Fitting a nanobody to copper resistance protein C

How does a binder cover exposed hydrophobic side chains while satisfying the charges around them? This site on copper resistance protein C, from Pseudomonadota, poses that problem: its strands and loops mix phenylalanine and leucine with histidines, acids and a lysine. All structures and outcomes here are computed rather than measured.

Target: MKKTAISRGVLALIATGTMVFSQLALAHAHLASSVPAANAAVTPAPQHITLSFTEDVEAAFSGVDVMNAQHKAVGEKARLDGKQHDRLRVDFAQPLTQGAYQVNWHVLSVDGHKTHGSYTFTVK

Starting nanobody: QVKLEESGGGLVQAGRSLRLSCAASEHLSSLKAMGWFRQAPGKERESVAVIVLSDGSTSYADSVKGRFTISRDNAKKTLYLQMNSLKPEDTAVYYCAAVSKRNPALLSWGQGTQVTVSS

Predicted structure:
């Protein structure tokens, strides 16, 4: 009987989700979502990206670097996306070409704690 | 990495004023932004006031707008916080912070200065 292997696979996924939720309950700002999403492959090429955080950030103390497949920086300096203090936006002055893009972010939350991370997206 | 030293804290009666200073170890032109944060007992640290050093634009927490003013003196390498109409809820340790222009991920903090507002 091999039914226990199927049950273990389902339980492992549930346990992983629980651990991620516990870490997101911290006071520090963490990346909650992005457009395009992490690891997304998108078409057409986006004219901007947005990064949403679990709490408000200080844009003047924060930054987002977008690198193309040739390791060249693209995009304008990140700024708050409208009046939402938990969301940063990067506009692109020129259309993005096909390929992979790495997004490196560092933020200072309004509670004075810094965090950083990275993710990728692809333009088909 | 820039070193920051706060001064000017103390005990003050509600309704009075206090000016905090933050001396930087290098010219402010090497910095992207500076700001004041505060932490009251039992509360999370919060942003109070921020200045972008390239263009002088400022932002303030809603709780201090109209009462507090952030400013700088480039010749003295000093950041200020003028705190008017102080309230007991302004009681906190006040921290100066700065971020480098050349390495914007490099964040520096001062040691903090205590402000106590008595009713």
């Amino acid at each position: 009987m091999k039914k226990t292997a199927i049950s273990r696979g389902v339980l492992a996924l549930i346990a992983t989700g629980t651990m991620v939720f516990s870490q997101l309950a911290l006071a520090h700002a963490h990346l909650a979502s992005s457009v395009p999403a992490a690891n997304a492959a998108v078409t057409p090429a986006p004219q901007h990206i947005t990064l949403s955080f679990t709490e408000d950030v200080e844009a003047a103390f924060s930054g987002v670097d977008v690198m193309n497949a040739q390791h060249k920086a693209v995009g304008e300096k990140a700024r708050l996306d409208g009046k939402q203090h938990d969301r940063l936006r990067v506009d692109f002055a020129q259309p993005l070409t096909q390929g992979a893009y790495q997004v490196n972010w560092h933020v200072l939350s309004v509670d004075g704690h810094k965090t950083h991370g990275s993710y990728t997206f692809t333009v088909k | 990495q820039v070193k920051l030293e706060e001064s000017g804290g103390g005990l003050v009666q509600a309704g009075r004023s206090l000016r905090l200073s933050c001396a930087a170890s290098e010219h402010l032109s090497s910095l992207k932004a500076m700001g004041w944060f505060r932490q009251a007992p039992g509360k999370e640290r919060e942003s109070v006031a921020v200045i972008v050093l390239s263009d002088g634009s400022t932002s303030y927490a809603d709780s201090v707008k109209g009462r507090f003013t952030i400013s700088r003196d480039n010749a003295k390498k000093t950041l200020y916080l003028q705190m008017n109409s102080l309230k007991p809820e302004d009681t906190a340790v006040y921290y100066c912070a700065a971020v480098s222009k050349r390495n914007p991920a490099l964040l520096s903090w001062g040691q903090g200065t205590q402000v106590t507002v008595s009713s």

Numbering runs sequentially along each chain, without an antibody scheme. Substitutions are always in the binder, and each mutant is made from, and compared with, the running best.

1. Problem: Does Val99→Glu damage binding? Solution: It does; predicted binding suffers. This CDR3 position keeps touching target Phe61 and gains a salt bridge to target Lys114. However, binder Ala97 leaves Phe61 and binder Lys32 loses a hydrogen bond, which may outweigh the gain.

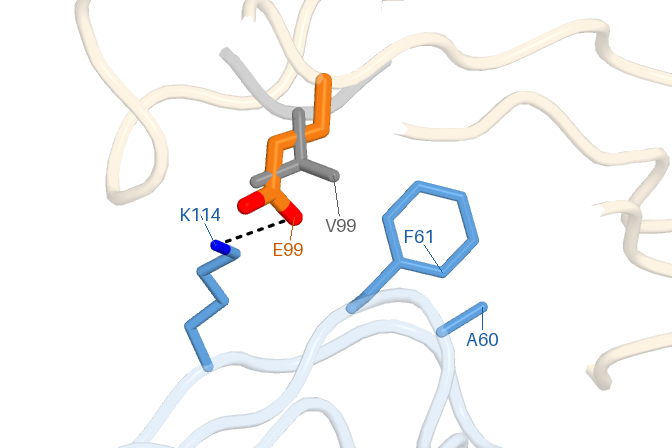
Val99→Glu beside target Ala60, Phe61 and Lys114, with the old side chain gray, the new orange and target residues blue. These views use one predicted model apiece and draw its polar contacts as dashes; the text follows the consensus of the predictions, so the two can differ.

2. Problem: Does Val99→Phe improve affinity? Solution: No, predicted affinity drops sharply. Valine rests against target Phe61, whereas the mutant finds no reliable binding position. A rigid ring may be too bulky here.

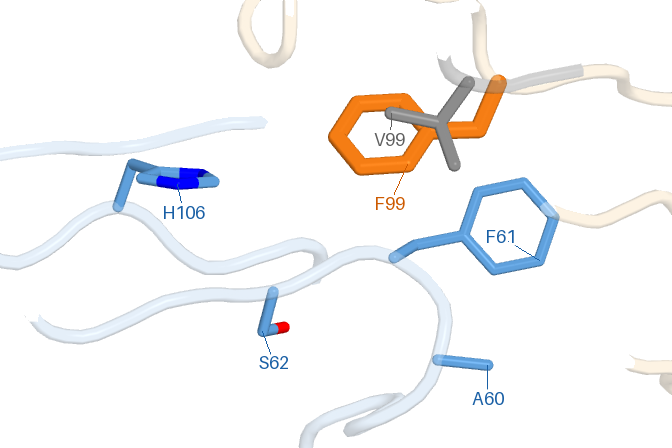
Val99→Phe with target Phe61 and His106.

3. Problem: Is Pro104→Leu a better binder than the running best? Solution: Yes, it is predicted to be, and it carries forward. The CDR3 proline only grazes target Phe61 and His106, while leucine settles against target Gly63. Binder Lys32 also gains a hydrogen bond to target Ala59's backbone. Removing proline may free the loop to fit.

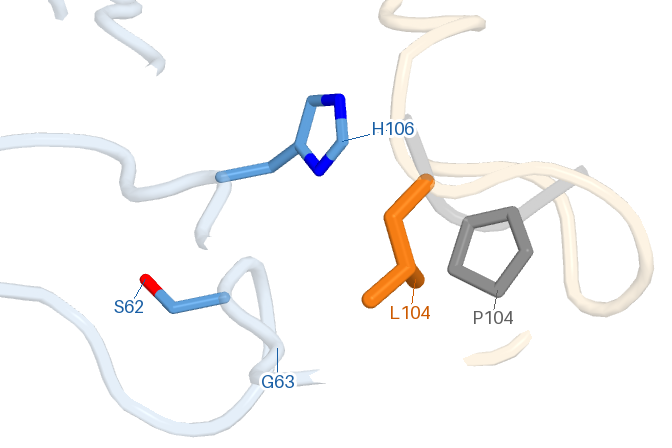
Pro104→Leu with target Ser62, Gly63 and His106.

4. Problem: Would Ala33→Met + Val99→Leu + Leu107→Gln strengthen the grip? Solution: No, the modelled grip weakens greatly, leaving no dependable pose. All three original residues, in CDR1 and CDR3, touch target Phe61. Crowding that ring is plausible, but no single substitution can be blamed.

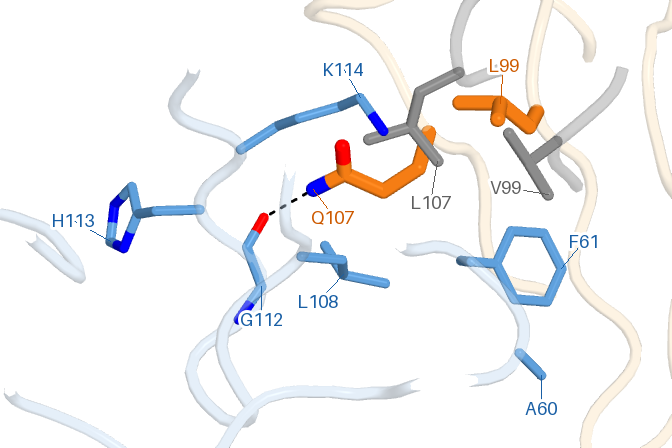
Leu107→Gln and Val99→Leu with target Phe61, Leu108 and Lys114.

5. Problem: Would ordering Leu104→His + Ala105→Glu give a better binder? Solution: No, the prediction is an equivalent one, so the running best stays. His104 gives up leucine's contact with target Gly63. Position 105 trades a backbone hydrogen bond to target Lys114 for a bond to target His106, and two hydrogen bonds elsewhere disappear. Gains and losses apparently cancel.

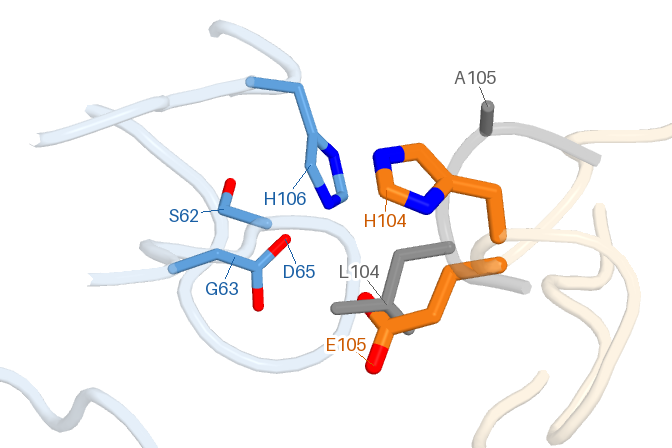
Ala105→Glu and Leu104→His near target Gly63 and His106, with the old binder laid onto the new pose.

6. Problem: With Leu104 present, is Val99→Glu worth keeping? Solution: No, computed binding declines. The salt bridge to target Lys114 forms again, and binder Phe37 reaches target Phe61. Yet binder Ala97 again loses that ring and Lys32 drops a hydrogen bond, suggesting that the surrounding fit pays a price.

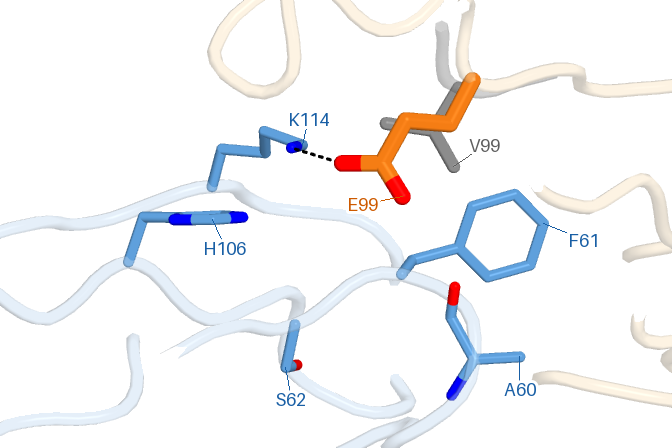
Val99→Glu with target Phe61, His106 and Lys114.

7. Problem: Does Val52→Thr harm binding? Solution: It doesn't; predicted binding improves, and threonine is kept. Both similarly sized CDR2 residues merely brush target Ala60. Binder Val50 gains contact with target Glu58, while Lys32 loses its bond to target Ala59. These contacts don't clearly explain the improvement.

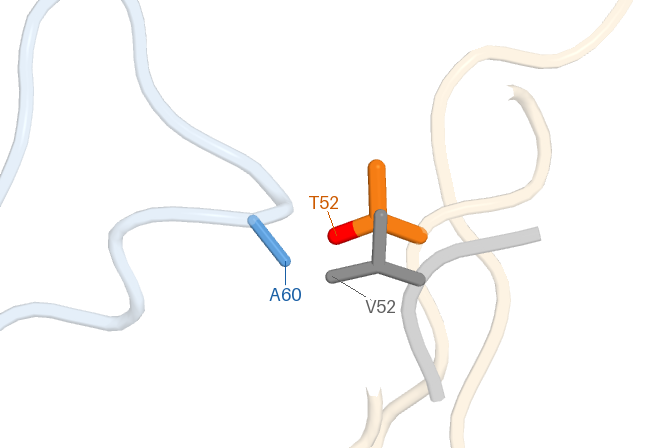
Val52→Thr beside target Ala60.

8. Problem: Can Lys32→Glu raise affinity? Solution: No, expected affinity falls. The CDR1 lysine donates hydrogen bonds to the backbone of target Ala60 and Ser62. Glutamate cannot, and pairs with target Lys77 instead. An acid may be unwelcome beside those backbone oxygens.

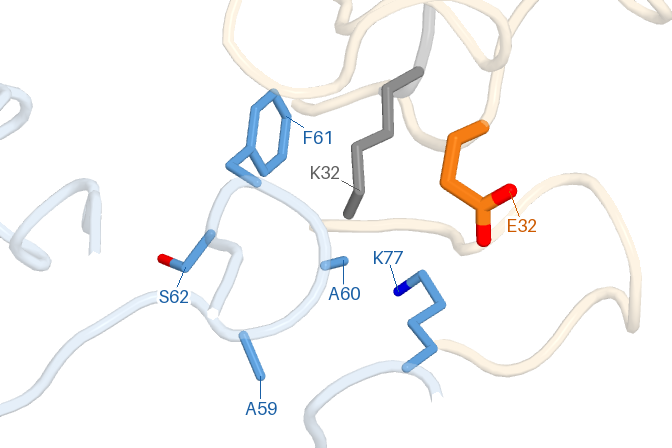
Lys32→Glu with target Ala60, Ser62 and Lys77.

9. Problem: Does Val99→Glu + Ala105→Leu + Leu107→Asp beat the running best? Solution: Yes, it is the better predicted binder, and all three carry forward. Glu99 and Asp107 both form salt bridges with target Lys114 while still touching Phe61, though position 107 leaves target Leu108. Glu99 also hydrogen-bonds to target His106. Leu105 covers target His106 and His116, and Leu104 takes over its backbone bond to Lys114. Since Glu99 alone is unfavorable, its new neighbors seem to matter.

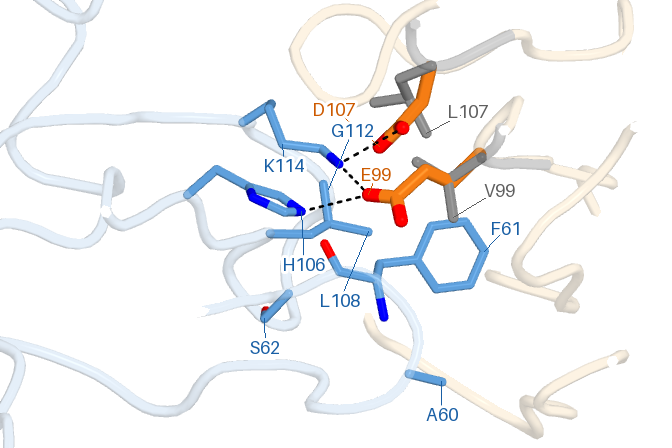
Leu107→Asp and Val99→Glu with target Phe61, His106 and Lys114.

10. Problem: Would Ile51→Tyr + Ser59→Gln + Leu104→Gly tighten the hold? Solution: No, the modelled hold is far weaker, with no trustworthy pose. The two CDR2 positions have no steady target contact to lose, but Leu104 lies against target His106. Glycine removes that side chain and may loosen the loop, though its share is not isolated.

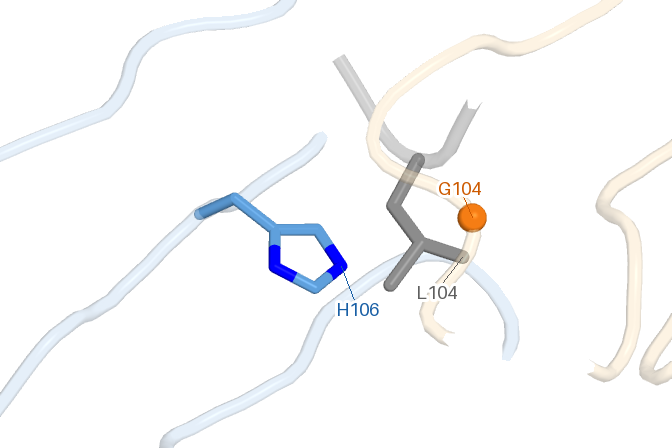
Leu104→Gly beside target His106.

11. Problem: Is Val50→Arg + Ala98→Val + Leu104→Asp an upgrade to order? Solution: No, it is predicted to bind much worse, and no convincing pose emerges. Val50 fits against target Glu58, Ala60 and Phe61, where arginine may be too long. Aspartate replaces Leu104's hydrophobic contact with a charge, and Ala98 hardly reaches the target. Any of the changes could contribute.

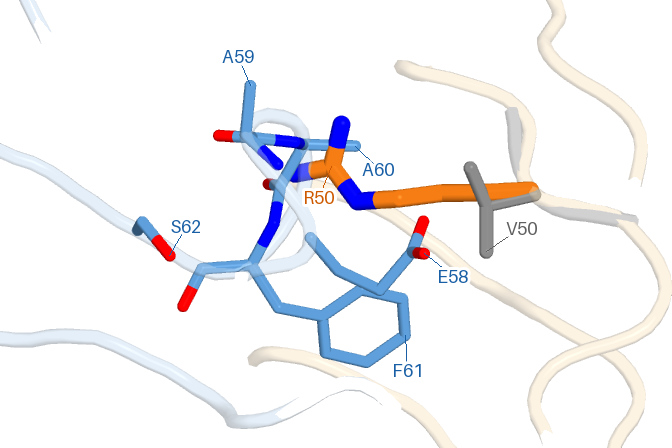
Val50→Arg near target Glu58, Ala60 and Phe61, with the mutant laid onto the earlier design's pose.

12. Problem: Is Ile51→Phe + Ala98→Phe + Leu105→Glu worth adopting? Solution: No, computed binding declines steeply. Glu105 swaps leucine's packing on both target histidines for a hydrogen bond to His116, and neither phenylalanine adds real contact. In the binder's framework, Trp109 gains contacts while Arg45 and Ser47 lose hydrogen bonds, suggesting a shifted fit.

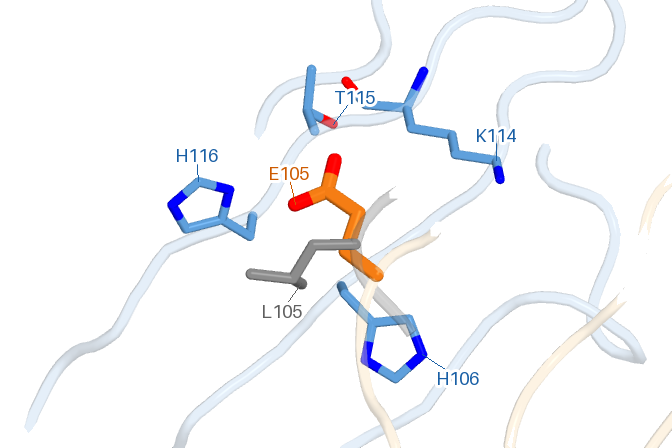
Leu105→Glu with target His106, Lys114 and His116.

13. Problem: Does Lys32→Asn + Leu106→Glu damage binding? Solution: It doesn't; predicted binding improves, and both are kept. Asn32 gives up lysine's hydrogen bonds, binder Leu105 leaves target His106, and Glu106 in CDR3 only skims target Lys114. The contacts don't explain the gain, although added negative charge near that lysine might help.

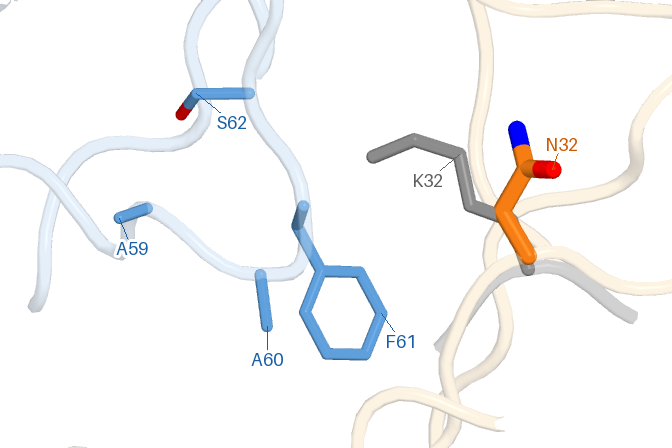
Lys32→Asn with target Ala60, Phe61 and Ser62.

14. Problem: Does Val50→Leu + Leu104→Ile + Leu105→Phe improve affinity? Solution: No, predicted affinity is steady, and the running best stands. Positions 50 and 104 keep their partners. Phe105 adds target His106, while binder Ser47 loses its backbone bond to target Val110. These hydrophobic swaps appear interchangeable as a set.

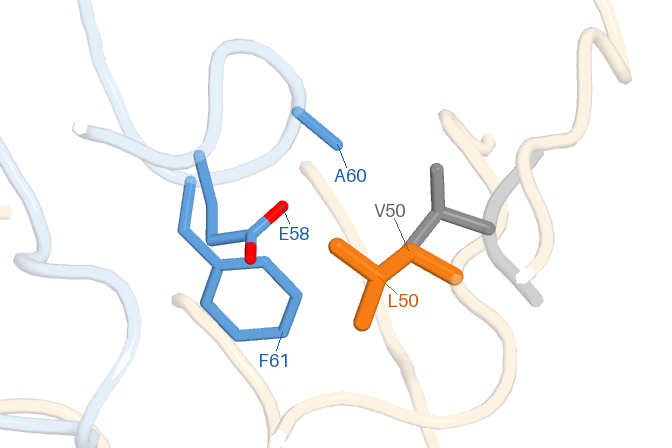
Val50→Leu with target Glu58, Ala60 and Phe61.

15. Problem: Does Asp107→Leu outperform the running best? Solution: No, it is a far poorer predicted binder. Leucine regains target Leu108 but forfeits the salt bridge to Lys114, and binder Val50 and Ala97 lose contacts. This lone substitution shows that aspartate matters in this setting, probably through its charge.

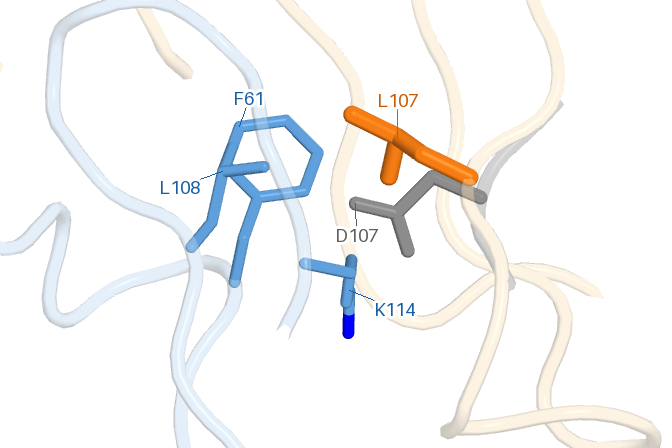
Asp107→Leu with target Phe61, Leu108 and Lys114.

16. Problem: Would Leu105→Gln + Asp107→Phe strengthen the grip? Solution: No, the modelled grip is much weaker. Gln105 loses target His116. Phe107 reaches target Leu108 but cannot form aspartate's salt bridge, and binder Glu99 loses its bond to target His106. This echoes Asp107→Leu, though either substitution may contribute.

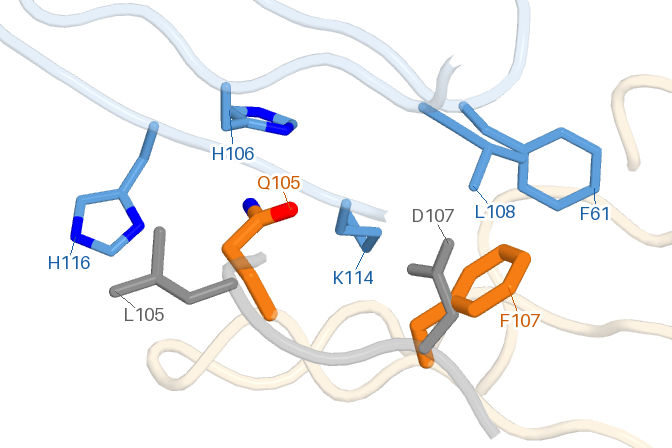
Asp107→Phe and Leu105→Gln with target Phe61, Lys114 and His116.

The overall best is mutant 13, which carries Lys32→Asn + Val52→Thr + Val99→Glu + Pro104→Leu + Ala105→Leu + Leu106→Glu + Leu107→Asp. It is predicted to bind far better than the start, with a confidently modelled interface.

Final nanobody: QVKLEESGGGLVQAGRSLRLSCAASEHLSSLNAMGWFRQAPGKERESVAVITLSDGSTSYADSVKGRFTISRDNAKKTLYLQMNSLKPEDTAVYYCAAESKRNLLEDSWGQGTQVTVSS

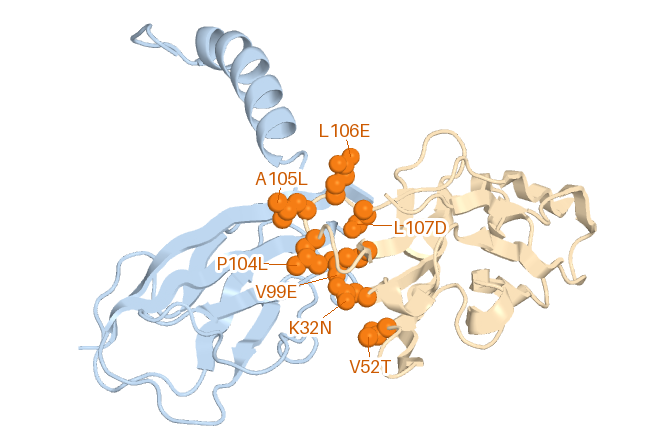
The final complex, with the target pale blue, the binder pale orange and side chains that differ from the start as orange spheres.

What does this target want? The predictions favor surrounding its Phe61 with the binder's compact Ala33, Val50 and Ala97, plus framework Phe37. Its Lys114 favors acids at binder positions 99 and 107 together, and its His106 and His116 suit hydrophobic side chains at 104 and 105. Framework Ser47 adds hydrogen bonds to target Glu58 and Val110, and Trp109 rests on target Gly112.

The predictions argue against phenylalanine at 99, glutamate at 99 without its CDR3 partners, glutamate at 32, and trading Asp107 for a hydrophobic residue. Several enlargements around target Phe61 at once also fare badly. Above all, they favor judging a new salt bridge together with the packing around it.